The target is a bacterial BadM/Rrf2 family transcriptional regulator: MKLTAFTDYSLRVLIYLAADPDRRATIAEICRAFDIKENHLTKVVHHLGKRGWVATTRGKGGGLVLAKAASEICVGHVVRDTEGQAAPAECFAQEESSCAIVSCCRLKGVLAEAVKAFYAVLDRYTLADITRNPRELAGILHIHRPQVATAIA

The starting design is a 70-residue minibinder: DEEFDEEFDRMFDTFKARFTRKVRRKRRRGELSDDLAFATTDEGINFAHELDFLEALDGGMEEFLAFLAQ

Modelled complex:
Amino acid sequence: MKLTAFTDYSLRVLIYLAADPDRRATIAEICRAFDIKENHLTKVVHHLGKRGWVATTRGKGGGLVLAKAASEICVGHVVRDTEGQAAPAECFAQEESSCAIVSCCRLKGVLAEAVKAFYAVLDRYTLADITRNPRELAGILHIHRPQVATAIA
Amino acid sequence: DEEFDEEFDRMFDTFKARFTRKVRRKRRRGELSDDLAFATTDEGINFAHELDFLEALDGGMEEFLAFLAQ
């Protein structure tokens, strides 16, 4: 199963904030840390704010922080919020599928079980569990890709 | 691309361009507040204006037009 770029970026934002939870981060610095387009990360941050995962502060000196402790953020809940109801195969569509064997096919049941197991695993972990060494993680994220400003044109 | 549509990118880029032009006009006329001046610097582009834009879009056309009138 492949997660969407929206989910990938959402998890990266949360991991970045968890590495230094008392420091407000800007969209621009997170974009630099992960080489993500600002327009895309802004949309991600807006969604995470609406869902209550991050808190934003406007103006000079503003930025974003986690809205709740990393130990209260369930990874499975975040992924559900950012993936929505994506179907793993055509036969999960709400309308009648073009699959000729849909009424007797075990494949749909097997794939549903796999999706359930996927989220059952994610539900066992919090953001804190995946960021156990926040000081080391903060160091890596701040130096993981030093930007050499190459000549524009 | 399929996770981030081109229409959103165009609307967002259009907003940034219009906001920048509005600030430049206000600067030439001496009408620029300190908060607005900071928002247009390379280091001071404040995502708060971008988030306000997205919130106005979620609120519909009337709220979006009110946002632009500010």

The site on the target includes aromatic Phe6 and Tyr9, a helical stretch from Glu38 to His46, a patch around Thr26 and Ile27, and a glycine-rich loop carrying Arg58 and Lys60. All structures are computed, and every verdict on binding is a prediction from the modelled interface, not a measurement.

The first variant combines p.Phe8Trp, p.Phe12Tyr, p.Thr14Ala and p.Asp52Met, and is predicted to be advantageous. Whereas the starting design cannot be placed reliably on the target, the binder's first helix now settles against it. Trp8 rests on target Lys43 and hydrogen-bonds to the Asn39 backbone, which a phenylalanine side chain cannot do. Binder Tyr12 lies against target Glu38, Asn39 and Thr42, while Ala14 and second-helix Met52 make no consistent contact. The credit cannot be divided, and all four changes carry forward as the current lead.

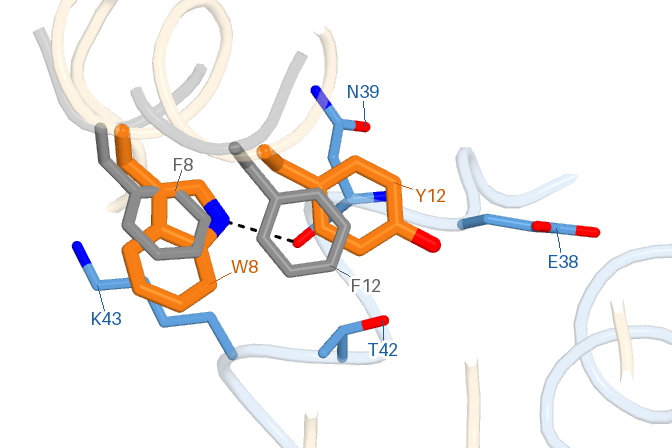
Changes p.Phe12Tyr and p.Phe8Trp, with old side chains gray, new ones orange, and target Glu38, Asn39, Thr42 and Lys43 blue. Dashes in these pictures mark polar contacts in a single prediction; some don't hold up in repeat predictions, and the text doesn't count them.

The change p.Asn46Tyr is predicted to be damaging. In the binder's second helix, Asn46 hydrogen-bonds to target Glu38; with tyrosine, the binder's placement becomes uncertain. The bulky ring probably cannot reproduce that short polar link.

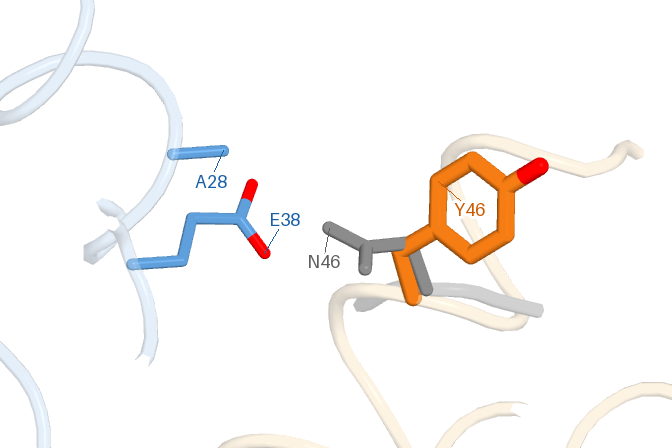
Change p.Asn46Tyr beside target Ala28 and Glu38.

With p.Phe4Ile, the modelled interface deteriorates. Phe4, in the binder's N-terminal loop, nestles among target Ala5, Phe6, Tyr9, His40, Lys43 and Val44. The isoleucine variant has no dependable docking arrangement, suggesting that a smaller, branched side chain fills this partly aromatic pocket poorly.

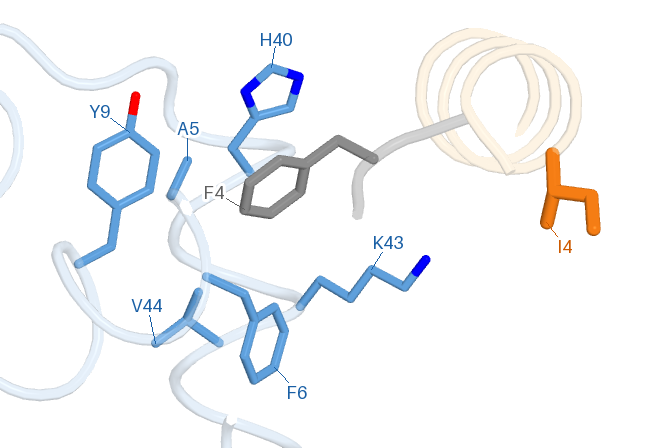
Change p.Phe4Ile, overlaid on the earlier pose, among target Ala5, Phe6, Tyr9, His40, Lys43 and Val44.

Next, p.Phe47Asp is predicted to be beneficial. Second-helix Phe47 touches target Thr26 and Gly62, and aspartate keeps only Thr26. Binder Leu51 now reaches target Gly62 and Gly63, while binder Glu50 trades hydrogen bonds with the target's Ile27 and Ala28 backbone for one with Thr42. Removing the ring may let the helix seat differently. This variant becomes the current lead.

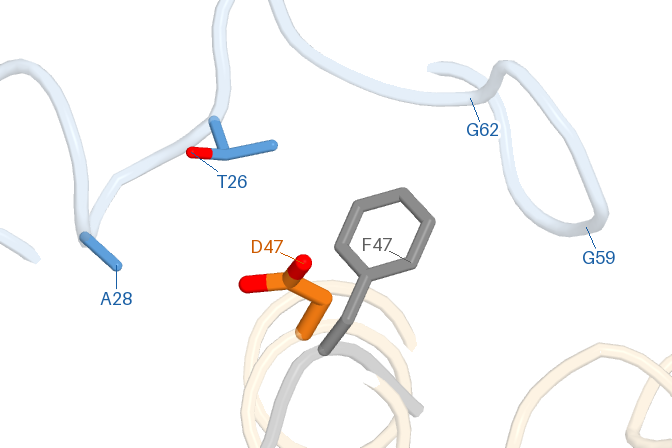
Change p.Phe47Asp with target Thr26, Ala28, Gly59 and Gly62.

The variant p.Phe4Leu is predicted to be deleterious. Phenylalanine in this binder loop contacts target Phe6, Tyr9, His40, Lys43 and Val44, but leucine holds none of them consistently. Together with the isoleucine result, this suggests that the ring's size and flat shape matter beyond its hydrophobicity.

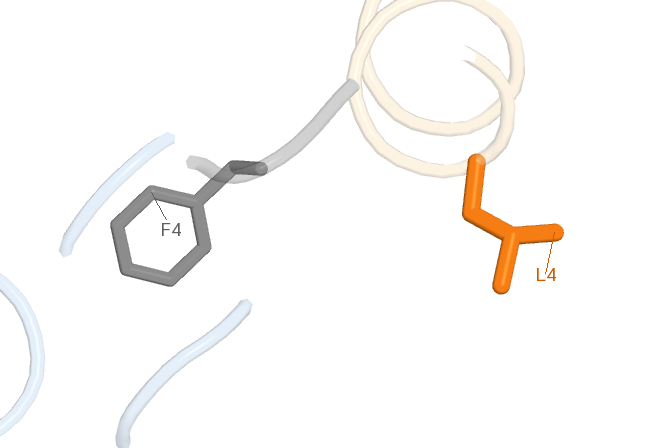
Change p.Phe4Leu, with the old binder overlaid on the new pose and no target residue near enough to draw.

The modelled interface deteriorates with p.Leu51Glu. Second-helix Leu51 lies against target Arg58, Gly62 and Gly63. Glutamate keeps Arg58 and hydrogen-bonds to the Gly59 backbone, but leaves Gly62 and Gly63, and binder Met52 loses target Arg58. The new bond apparently does not repay the lost nonpolar packing.

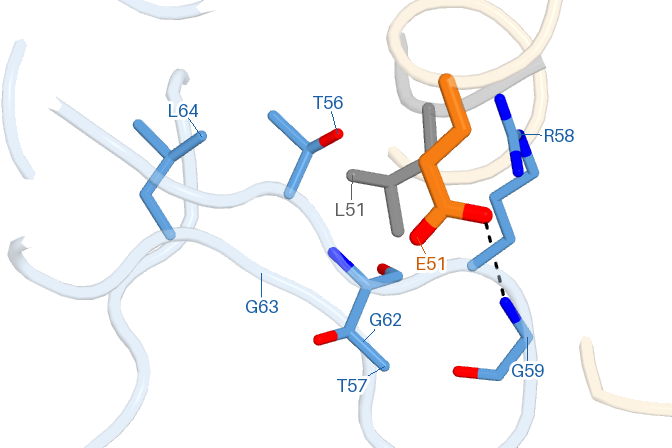
Change p.Leu51Glu near target Arg58, Gly59, Gly62 and Gly63.

Together, p.Asp35Asn, p.Glu43Ala, p.Glu50Ile and p.Leu54Gln are predicted to be severely damaging. No reliable complex emerges. In the current lead, loop residue Asp35 forms a salt bridge with target Arg58. Along the binder's second helix, Glu43 grazes target Arg32, Glu50 meets target Ile27 and Thr42, and Leu54 covers target Thr42, Val45 and His46. Lost charge pairing, hydrogen bonding or hydrophobic packing could each contribute.

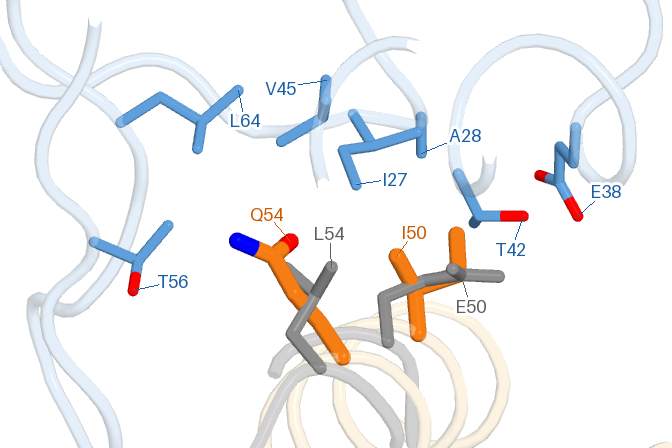
Changes p.Leu54Gln and p.Glu50Ile with target Ile27, Glu38, Thr42 and Val45.

The change p.Leu51Asp is predicted to be deleterious. Like glutamate, aspartate touches target Arg58 and bonds to the Gly59 backbone while giving up Gly62 and Gly63. Binder Asp47 also loses target Thr26, and binder Met52 loses target Arg58. Despite the nearby positive charge, leucine seems to suit this spot better than either acid.

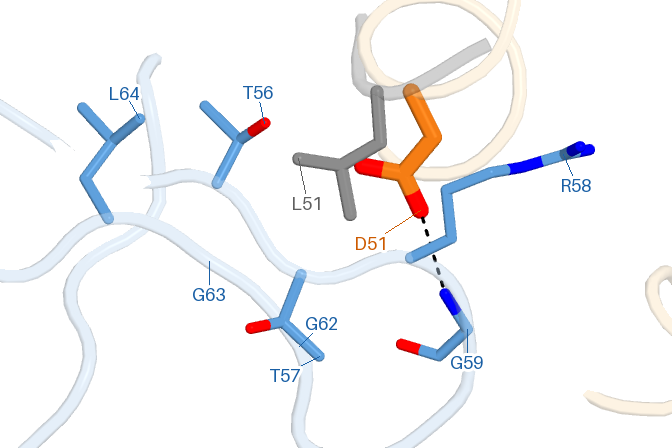
Change p.Leu51Asp near target Arg58, Gly59, Gly62 and Gly63.

With p.Asp5Met, the modelled interface deteriorates sharply. The binder loses its defined placement, although loop residue Asp5 has no persistent target contact. Direct contacts do not explain this; an effect on the loop that presents binder Phe4 is one possibility.

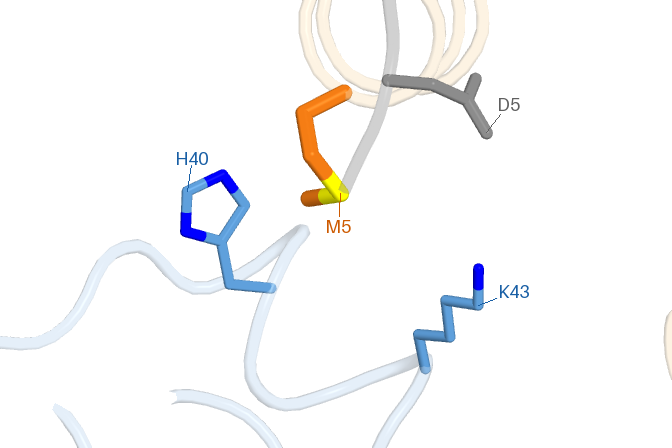
Change p.Asp5Met with target His40 and Lys43.

A variant carrying p.Phe4Ser, p.Phe38Glu, p.Glu50Tyr and p.Leu51Ser is predicted to be strongly deleterious. It cannot be docked with confidence. It removes the binder's Phe4 ring, the loop Phe38 ring that lies on target Gly59 and Lys60, and the Leu51 side chain against the same target loop. It also replaces Glu50, a hydrogen-bond partner of target Thr42. Lost nonpolar packing is a plausible cause, but no single change is isolated.

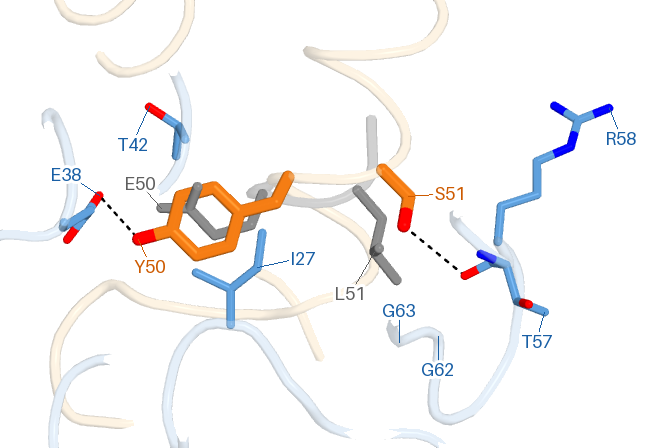
Changes p.Glu50Tyr and p.Leu51Ser with target Ile27, Glu38, Thr42, Arg58 and Gly62.

On its own, p.Glu43Tyr is predicted to be highly damaging. Second-helix Glu43 only brushes target Arg32, yet tyrosine leaves the complex unresolved. So slight a contact hardly explains the result, though attraction between opposite charges may play a part.

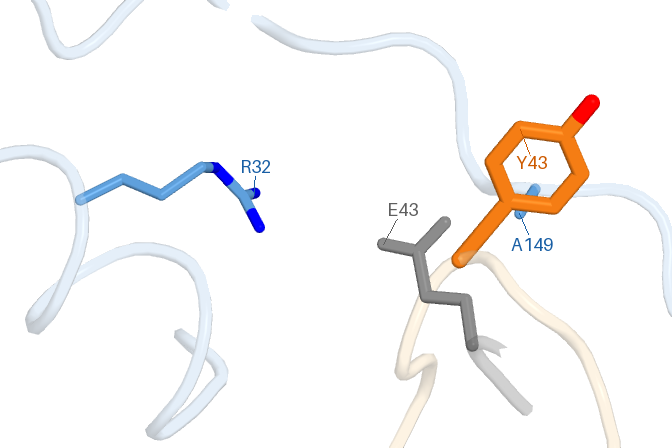
Change p.Glu43Tyr with target Arg32 and Ala149.

The modelled interface improves with p.Glu50His. Second-helix Glu50 touches target Ile27 and hydrogen-bonds to Thr42, but sits close to the target's similarly charged Glu38. Histidine keeps Ile27, gives up the Thr42 bond, and both contacts and hydrogen-bonds to Glu38, probably relieving repulsion. Binder Tyr12 also regains contact with target Glu38, while binder Lys16 loses its salt bridge to it. His50 joins the current lead.

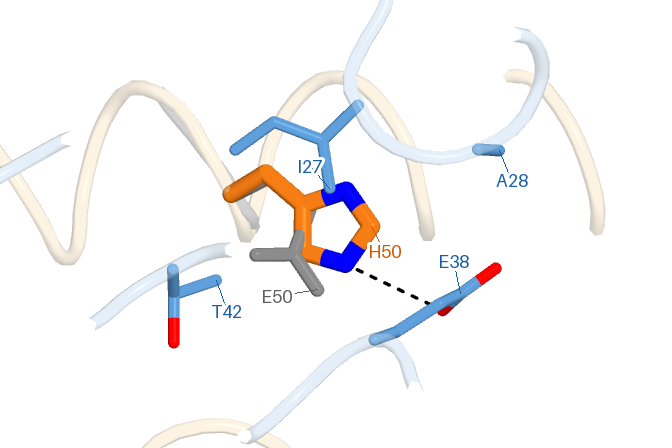
Change p.Glu50His with target Ile27, Ala28, Glu38 and Thr42.

The variant p.Glu3Asp is predicted to be neutral. In the binder's N-terminal loop, Glu3 touches target Thr4, whereas the shorter aspartate touches target Phe6 and hydrogen-bonds through its own backbone to target Lys43. Charge is preserved and the exchanged contacts appear to balance. The current lead keeps Glu3.

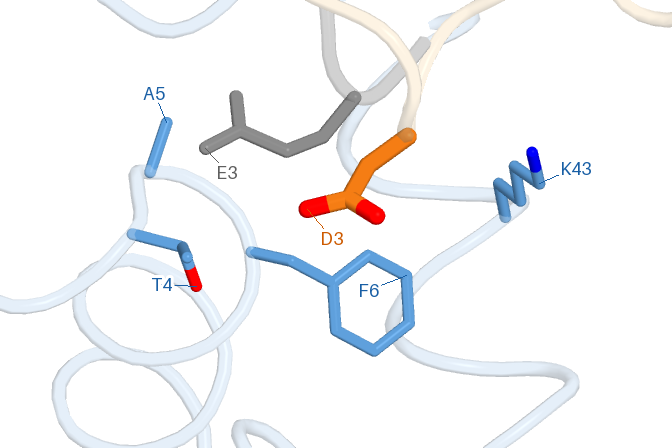
Change p.Glu3Asp with target Thr4, Ala5, Phe6 and Lys43.

The charge reversal p.Arg10Glu is predicted to be tolerated, with no clear gain or loss. Neither side chain at this first-helix position engages the target consistently. A hydrogen bond appears between binder Asp58 and target His46, but the change is not carried forward.

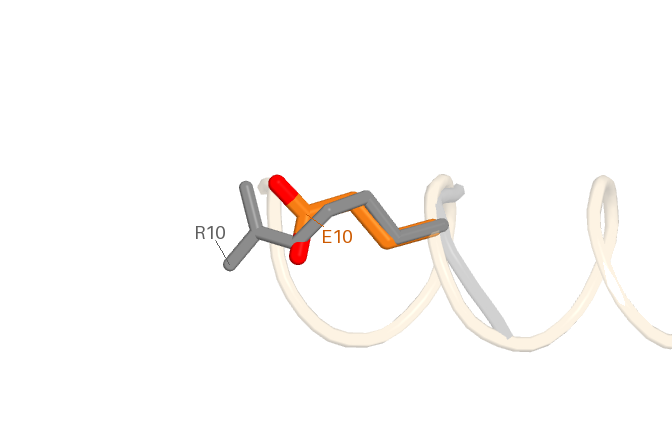
Change p.Arg10Glu, with no target residue near enough to draw.

Combining p.Asp1Met, p.Phe4Ile, p.Asp9Asn and p.Tyr12Gly is predicted to be severely deleterious. The binder's position becomes uncertain. Its terminal Asp1 has no lasting contact, but Phe4 fills the target pocket, first-helix Asp9 hydrogen-bonds to target Asn39, and Tyr12 covers target Glu38, Asn39 and Thr42. Ile4 is already unfavorable alone, and glycine may add to the cost by removing packing and loosening the helix.

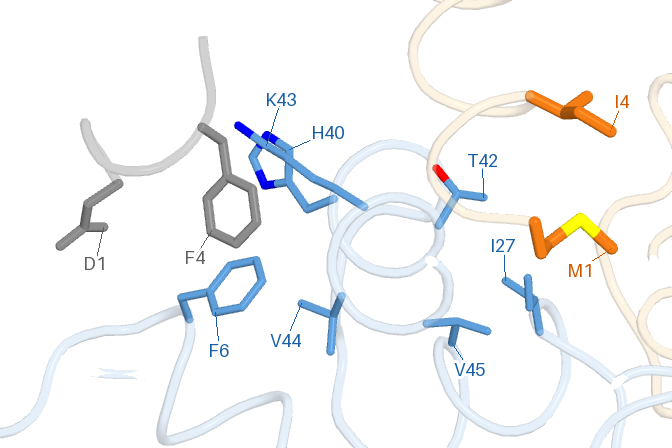
Changes p.Phe4Ile and p.Asp1Met, overlaid on the earlier pose, with target Phe6, His40, Lys43 and Val44.

The change p.His49Phe is predicted to be advantageous. Neither residue at this second-helix position contacts the target steadily, and binder Glu55 loses its packing against target Arg58, so the contacts do not explain the gain. Phenylalanine might improve packing within the binder. It is kept in the current lead.

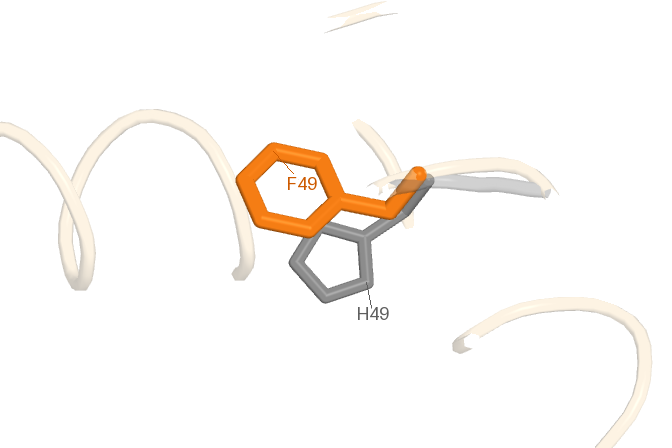
Change p.His49Phe, with no target residue near enough to draw.

The best design overall carries p.Phe8Trp, p.Phe12Tyr, p.Thr14Ala, p.Phe47Asp, p.His49Phe, p.Glu50His and p.Asp52Met. Its modelled interface is confident and far better than that of the start. Its sequence is: DEEFDEEWDRMYDAFKARFTRKVRRKRRRGELSDDLAFATTDEGINDAFHLMFLEALDGGMEEFLAFLAQ

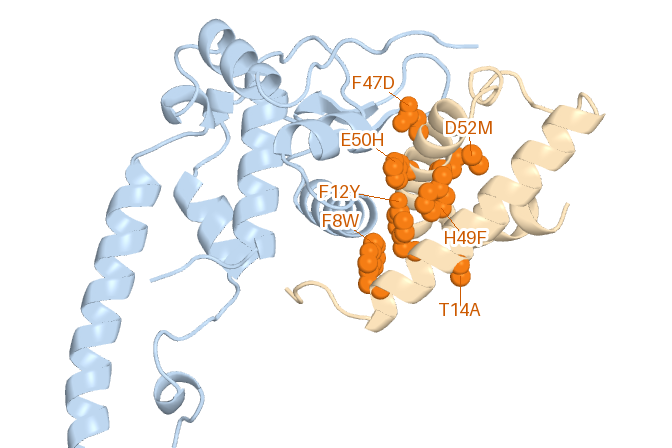
The final complex, with the target pale blue, the binder pale orange, and side chains that differ from the start as orange spheres.

Against this target, the predictions favor an aromatic ring at binder position 4, in the pocket around target Phe6, Tyr9 and Val44, and a nonpolar leucine at 51, against target Arg58, Gly62 and Gly63. Near target Glu38 they favor side chains able to donate hydrogen bonds, Asn46 and His50, although the final model retains only the asparagine's bond. They also prefer aspartate to phenylalanine at 47 and phenylalanine to histidine at 49.

The rest of the modelled interface is less directly tested. Binder Trp8, Asp9 and Tyr12 supply rings and hydrogen bonds around target Asn39, while hydrophobic Phe53, Leu54 and Leu57 cover target Thr42, Val45 and His46. Binder Phe38 lies on the glycine-rich loop, and acidic Asp35 and Glu55 pair with target Arg58. The predictions argue against isoleucine or leucine at binder position 4, acids at 51, glutamate at 50, tyrosine at 43 or 46, and methionine at 5.